Target, a DUF4232 domain-containing protein from Amycolatopsis: MAACEPATPSPERADVQVGETSATNPIAAPSCAADQLTGTLEPGSPGAGQRYATLVLTNKSGPACTVDGYGDLRLADADDTALPTDSWREPDPAPTPVVLAQGDAAQRELHWTVVRAPEEPADGPCQPEPERLEVTPPDRAGLIPVPWSFGPVCQHGWLGGGAYTAR

Starting binder: GNYYYYNYPPYQEEFLRDLAEQLGVEVDNLVFDEDAPEVLEILREKYGDEFVEYMYDFFYKRR

Predicted starting complex, target first:
């Protein structure tokens, strides 16, 4: 009696050939550049120790473009100096491509805390006051300046949110 | 960037309200303290050990 090892099945052939998709999609719209977008923040209702806002990016350009994922976020003061920012990419909603024709918008729901870390000042602001959120769209460079009117972001600028979705 | 599964707002708000109530402080003025064993025990019974440890790690030992 010979000892037999189960063989790892290997694909008999490469199934992934050009044309496997339902129809070969035309070239998808490219990732939105920062200069194609304008950004706003809409306040959400405050919760216990928590604050909320919706970041809205609108394609102000003629060509359609795509927003897919999270990009980056950076808090900045009145002099455009970066402030502590620790942005967290939450899994829900998951990334999905959002195609923006002219005037269409994508959004991320953001949340942060006003509960202080032990090393943050107990009185006054926990962190410097931001004047702007500087937004980098997914897969592209550049900064979209978005006014920030919500006060300091505690825990060293901790901002959480899921991926962009269609608005 | 980073992301968290347990960091969704509804559970954070409820936990923060309960913590503030136990400590006798306004929720928006909370500062996490390292030593509150009696408060932790109450919160562990309500939220479970894993969630409470996660919340304290988030506020005390983060970054």
């Amino acid at each position: 009696m010979a000892a037999c090892e189960p063989a790892t099945p290997s694909p008999e052939r490469a199934d992934v050939q050009v044309g496997e998709t339902s129809a070969t999609n035309p070239i998808a719209a490219p990732s939105c550049a920062a200069d194609q977008l304008t950004g706003t923040l809409e306040p959400g209702s405050p919760g216990a120790g928590q604050r909320y806002a919706t970041l809205v990016l609108t394609n102000k350009s003629g060509p359609a473009c795509t927003v897919d994922g999270y990009g980056d976020l950076r808090l900045a003061d009145a002099d455009d100096t970066a402030l502590p920012t620790d942005s967290w990419r939450e899994p829900d909603p998951a990334p999905t491509p959002v195609v923006l024709a002219q005037g269409d918008a994508a959004q991320r729901e953001l949340h942060w805390t006003v509960v202080r870390a032990p090393e943050e000042p107990a009185d006054g602001p926990c962190q410097p006051e931001p004047e702007r959120l500087e937004v980098t769209p997914p897969d592209r460079a550049g900064l979209i300046p978005v006014p920030w009117s919500f006060g300091p972001v505690c825990q060293h600028g901790w901002l959480g949110g899921g991926a962009y979705t269609a608005r | 960037g980073n992301y968290y599964y347990y960091n969704y707002p509804p559970y954070q708000e409820e936990f923060l309200r309960d913590l503030a109530e136990q400590l006798g402080v306004e929720v928006d003025n909370l500062v996490f303290d390292e030593d509150a064993p009696e408060v932790l025990e109450i919160l562990r019974e309500k939220y479970g050990d894993e969630f409470v440890e996660y919340m304290y790690d988030f506020f005390y030992k983060r970054r």

All structures and binding effects described here came from computation, not from measurement.

## Trial 1

After binder mutations Tyr4 to Lys, Glu13 to Met, Leu30 to Asp and Arg63 to Lys, predicted affinity was reduced. Neither design could be placed reliably on the target, so no contacts explained the drop. The starting design remained the baseline.

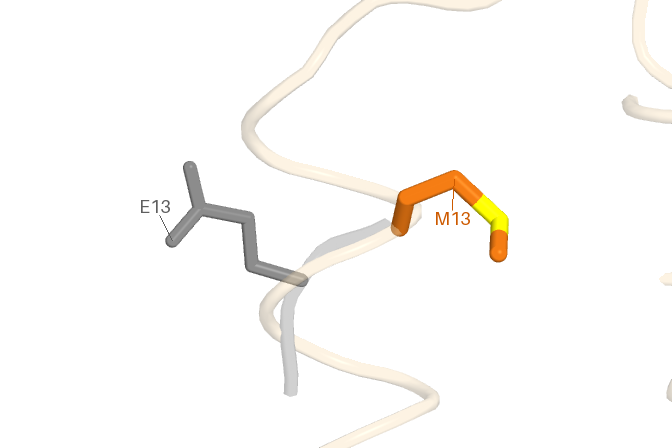
Glu13 to Met, with the old binder overlaid on the new pose: old side chain gray, new orange, and target residues (blue in other close-ups) too distant to draw. In every panel, a dashed line is a polar contact in that particular model; a bond that most other predictions lack is treated as absent in the text.

## Trial 2

Gln12 to Val was predicted to make the binder far superior to the baseline. A well-defined complex emerged, with Val12 in helix 2 resting against target Gln50. A compact, nonpolar side chain may have let this helix settle onto the target. The mutation was kept.

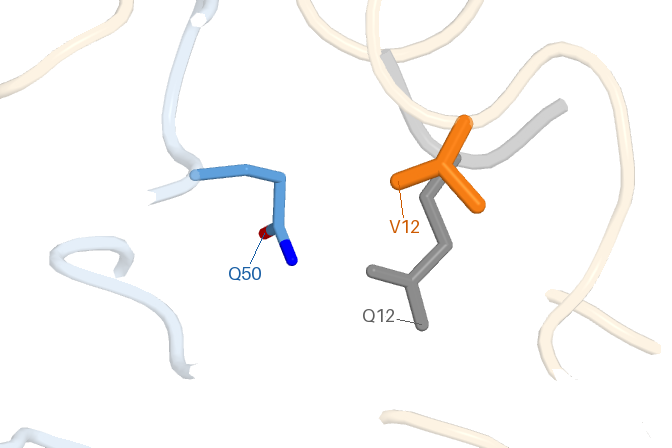
Gln12 to Val, beside target Gln50.

## Trial 3

With Asp28 to Asn and Arg62 to Lys, the target was expected to be held much more weakly. In the binder's loop, Asp28 had formed a salt bridge with target Arg51, hydrogen-bonded to the Gly49 backbone and touched Val114. Arg62 in helix 4 had lain against target Trp88 and Trp158. The variant had no reliable placement, perhaps for lack of the negative charge, though neither mutation was tested alone.

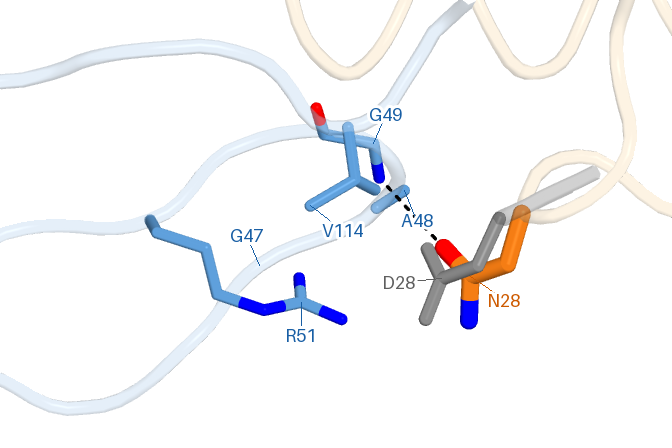
Asp28 to Asn, with target Gly49, Arg51 and Val114.

## Trial 4

Computed affinity after Asp28 to Glu was greatly reduced, and the binder's position became uncertain. Glutamate keeps the charge but adds a methylene, suggesting that the site at target Gly49 and Arg51 was sensitive to side-chain length.

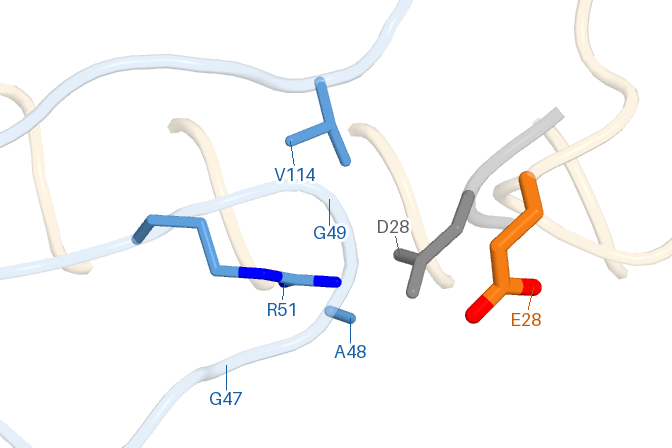
Asp28 to Glu, with target Gly49, Arg51 and Val114.

## Trial 5

In modelled binding, Glu13 to His made the binder far inferior to the baseline. Glu13 in helix 2 had contacted target Gly47, Gln50 and Tyr52, hydrogen-bonding to the tyrosine. No dependable complex remained, possibly because a rigid ring could not reproduce the reach of a flexible carboxylate.

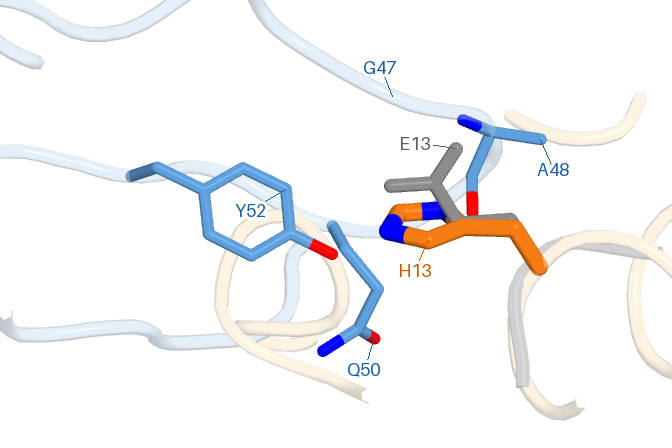
Glu13 to His, overlaid on the earlier pose, with target Gly47, Gln50 and Tyr52.

## Trial 6

With Val27 to Leu, the predicted hold on the target was much weaker. Loop residue Val27 had sat against target Ala48, whereas the variant lacked a clear binding position. The longer leucine may have fitted poorly so close to the target's loop.

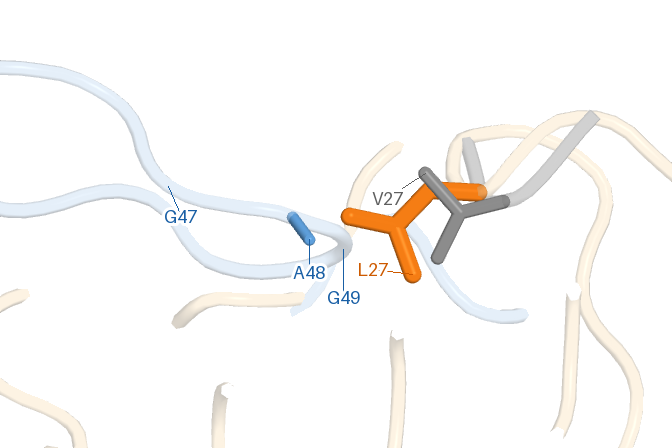
Val27 to Leu, overlaid on the earlier pose, with target Gly47, Ala48 and Gly49.

## Trial 7

Predicted affinity fell sharply after Glu13 to Arg and Asp28 to Glu. The binder could no longer be placed reliably. Glu28 alone had already had that effect, so the cost of reversing the charge beside target Tyr52 was unclear.

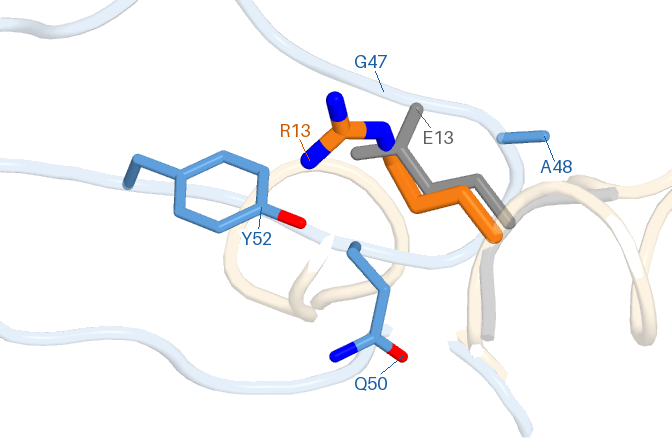
Glu13 to Arg, overlaid on the earlier pose, with target Gly47, Gln50 and Tyr52.

## Trial 8

Tyr3 to Lys and Pro37 to Leu made the binder superior to the baseline in predicted binding. In helix 1, Tyr3 had only grazed target Ser87 and Arg89, while Lys3 settled against Ser87. Position 37 made no lasting contact, though leucine may have suited helix 3. Binder Phe32 gained contact with target Val115, and binder Glu13 lost its packing against target Tyr52. Both mutations were carried forward.

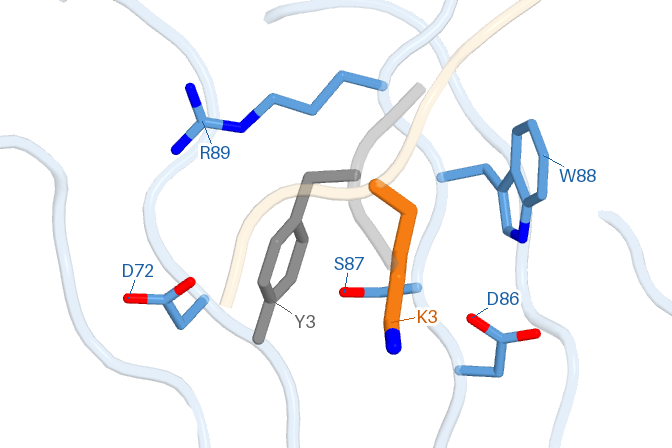
Tyr3 to Lys, with target Ser87, Trp88 and Arg89.

## Trial 9

With Ala36 to Ser and Tyr60 to Arg, the target was expected to be held about equally tightly. Neither position, in helices 3 and 4 respectively, engaged the target steadily before or after. Binder Phe59 replaced Phe32 against target Val115, perhaps an even trade. The baseline stayed unchanged.

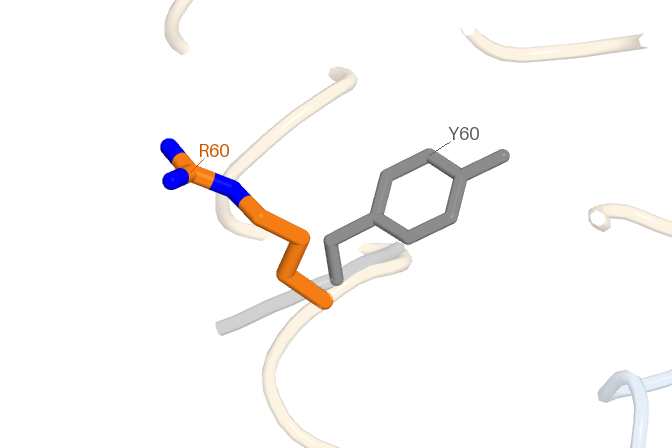
Tyr60 to Arg, with no target residue near enough to draw.

## Trial 10

Computed affinity improved after Asn7 to Asp, Gln22 to Leu, Val27 to Pro and Ile42 to Leu. Pro27 preserved the contact with target Ala48 and may have stiffened the binder's loop. Position 7 in helix 1 lost its contact with target Pro91, while positions 22 and 42 still had no steady partner. Binder Val31 and Phe59 gained contacts with target Ala122 and Val115 respectively. All four mutations were kept, with their separate contributions unresolved.

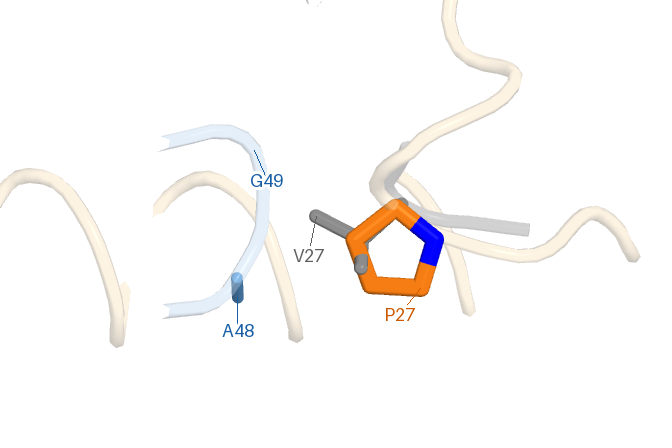
Val27 to Pro, with target Ala48 and Gly49.

## Trial 11

Asp7 to Asn, a reversion, and Pro10 to Glu were predicted to make the binder superior to the baseline. Neither position touched the target consistently in either design, suggesting an indirect effect where helices 1 and 2 meet. Binder Tyr5 took over from Tyr8 in hydrogen-bonding to target Gln50, and binder Tyr6 reached target Glu90. Packing was lost between Tyr5 and target Arg89, and between Tyr8 and target His111. Both mutations entered the baseline.

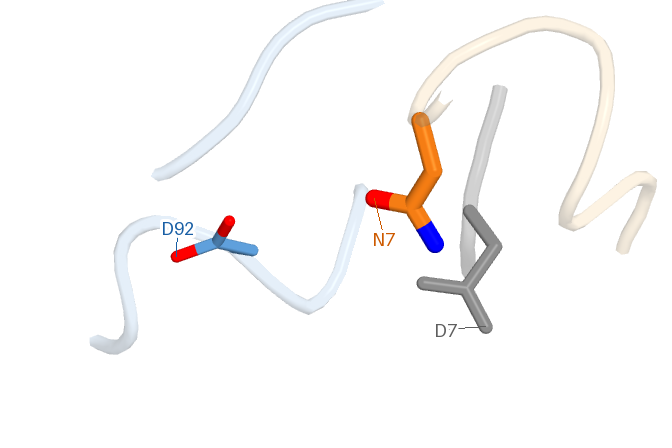
Asp7 to Asn, with the old binder overlaid on the new pose, near target Asp92.

## Trial 12

With Tyr5 to Val and Val31 to Ala, the modelled hold on the target was far weaker. Tyr5 had hydrogen-bonded to target Gln50 and nestled against Gln50, His111 and Trp158, but Val5 had no steady partner. Loop residue Val31 had touched target Arg116 and Ala122, whereas Ala31 only brushed Arg116. Either smaller side chain could have caused the loss.

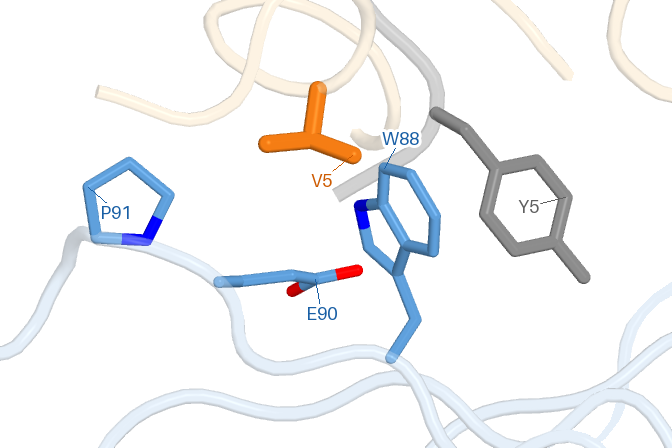
Tyr5 to Val, with the old binder overlaid on the new pose, near target Trp88, Glu90 and Pro91.

## Trial 13

Predicted affinity after Asn7 to Pro was reduced. Neither residue made a lasting contact, but binder Tyr5 left target Gln50 and His111 for Glu90. Proline lacks a backbone NH and may have distorted helix 1. New contacts from binder Val12 and Leu16 to target Gln50 and Gly49, respectively, apparently did not compensate.

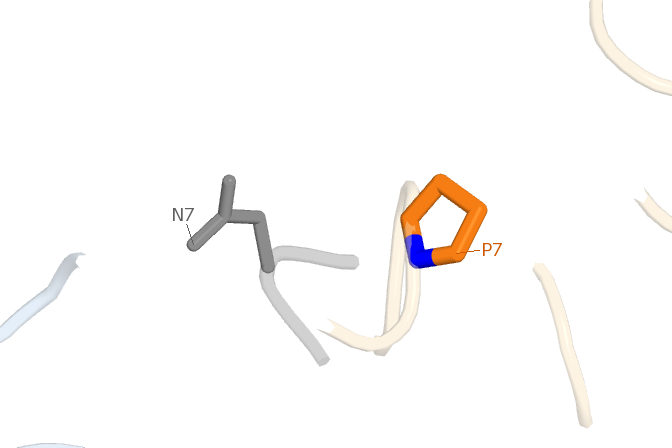
Asn7 to Pro, with the old binder overlaid on the new pose and no target residue near enough to draw.

## Trial 14

In computed binding, Glu13 to Gln left the binder far inferior to the baseline. No well-defined complex remained. Glutamine is similar in size but neutral, which suggested that the carboxylate itself mattered beside target Tyr52.

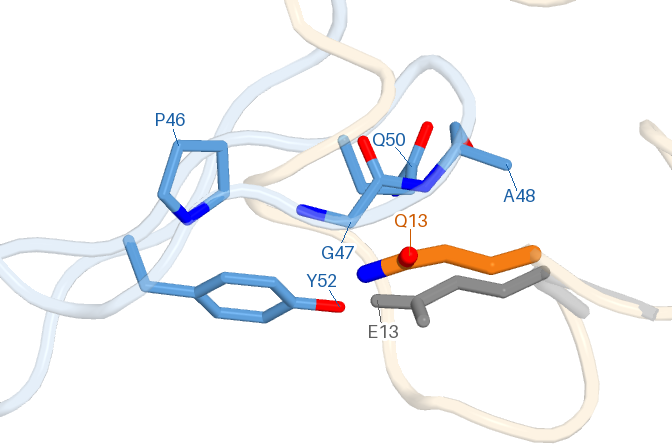
Glu13 to Gln, overlaid on the earlier pose, with target Gly47, Gln50 and Tyr52.

## Trial 15

With Tyr5 to Gln, Glu13 to Met, Asn29 to Tyr and Phe32 to Tyr, the target was expected to be held much more weakly. The binder's placement became uncertain. In its loop, Asn29 had skimmed target Arg116, and Phe32 had shared a backbone hydrogen bond with it. Earlier trials made the losses of Glu13 and Tyr5 the likelier causes.

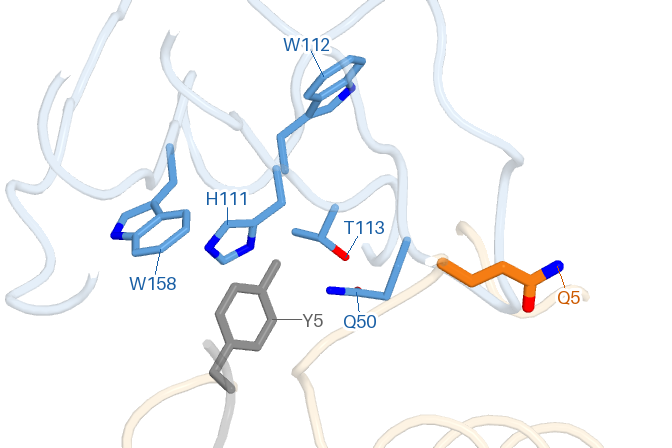
Tyr5 to Gln, overlaid on the earlier pose, with target Gln50, His111 and Trp158.

## Trial 16

Modelled affinity dropped steeply after Asp28 to Glu and Arg63 to Lys. This time Glu28 retained the aspartate's contacts with target Gly49, Arg51, Val114 and Arg116, while terminal Lys63 lost the arginine's contacts with target Pro118 and Glu119. That loss may have contributed, but Trial 4 kept glutamate under suspicion too.

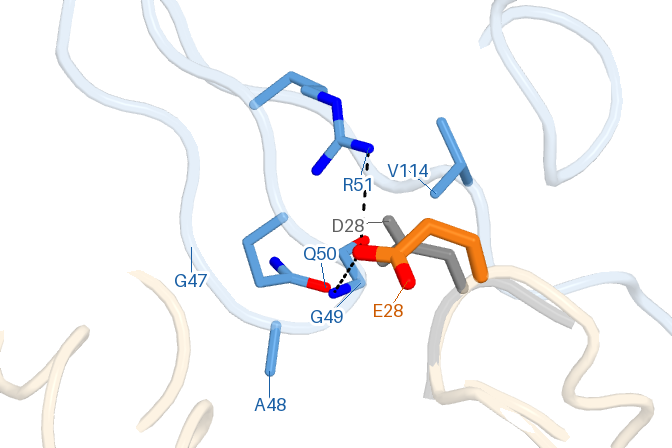
Asp28 to Glu, with target Gly49, Arg51 and Val114.

## Trial 17

Pro27 to Phe, Phe32 to Leu, Phe58 to Tyr and Phe59 to Tyr were predicted to make the binder far inferior to the baseline. In helix 4, Phe58 had leaned on target Trp158, and Phe59 on target Thr113 and Val115. The variant could not be positioned reliably. Added hydroxyls on these rings, or bulk beside target Ala48, were plausible causes, but no mutation was isolated.

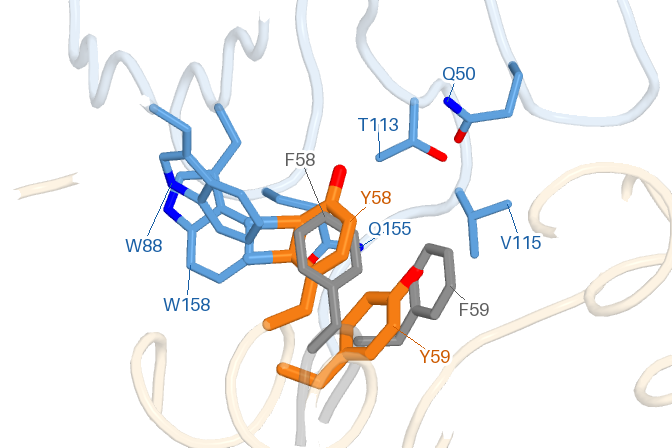
Phe58 to Tyr and Phe59 to Tyr, with target Thr113, Val115, Gln155 and Trp158.

## Trial 18

With Phe59 to Leu, the predicted hold on the target was weaker. Phe59 had covered target Thr113 and Val115, with its backbone hydrogen-bonded to target Gln155. Leu59 merely grazed Gln155, probably being too small to fill the site. Binder Tyr5 and Tyr6 also lost contacts with target Gln50 and Glu90 respectively, although binder Lys3, Val12 and Leu16 gained others.

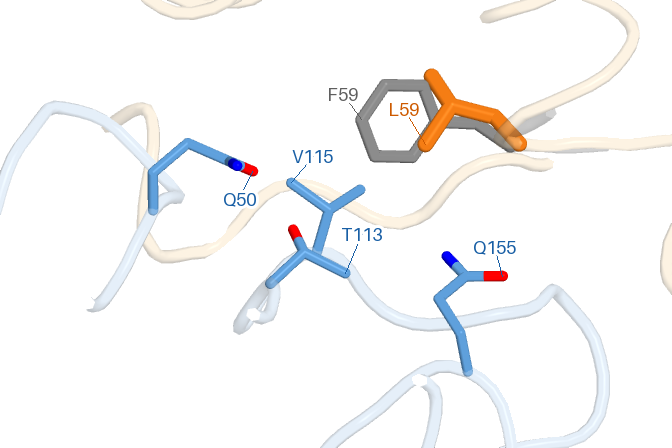
Phe59 to Leu, with target Thr113, Val115 and Gln155.

## What the predictions favored

The best design came from Trial 11 and far surpassed the start in predicted binding. It carried Tyr3 to Lys, Pro10 to Glu, Gln12 to Val, Gln22 to Leu, Val27 to Pro, Pro37 to Leu and Ile42 to Leu.

Final binder: GNKYYYNYPEYVEEFLRDLAELLGVEPDNLVFDEDALEVLELLREKYGDEFVEYMYDFFYKRR

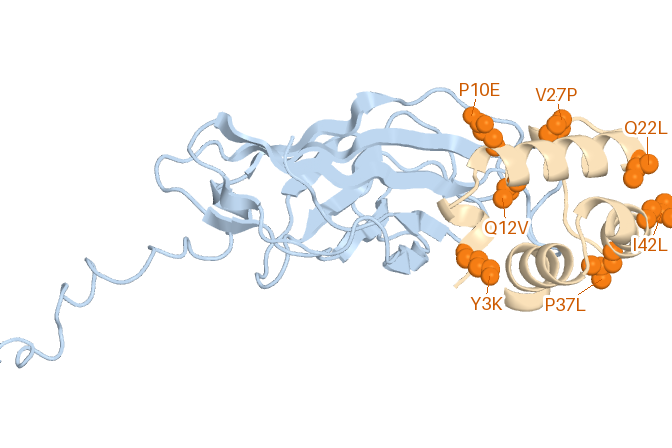
The final complex, with the target pale blue, the binder pale orange and side chains that differ from the start as orange spheres.

The predictions favored two precisely placed acids on the binder: Glu13 facing target Tyr52, and the shorter Asp28 facing target Gly49 and Arg51. They also favored aromatic rings, with Tyr5 against target Gln50, His111 and Trp158, and Phe59 against target Thr113 and Val115. Compact residues suited binder positions 12 and 27, although Val12 had no steady contact in the final complex.

The binder's loop added backbone hydrogen bonds to target Arg116 and packing through Val31. Near the binder's C-terminus, Phe58 met target Trp158, Arg62 formed a salt bridge with target Asp86, and Arg63 lay against target Pro118 and Glu119. These four side chains, like Tyr5, were only mutated in combinations.

The predictions argued against neutralizing Glu13, lengthening Asp28, putting a bulky residue at position 27 or a proline at position 7, and shrinking the aromatic side chains at positions 5 and 59.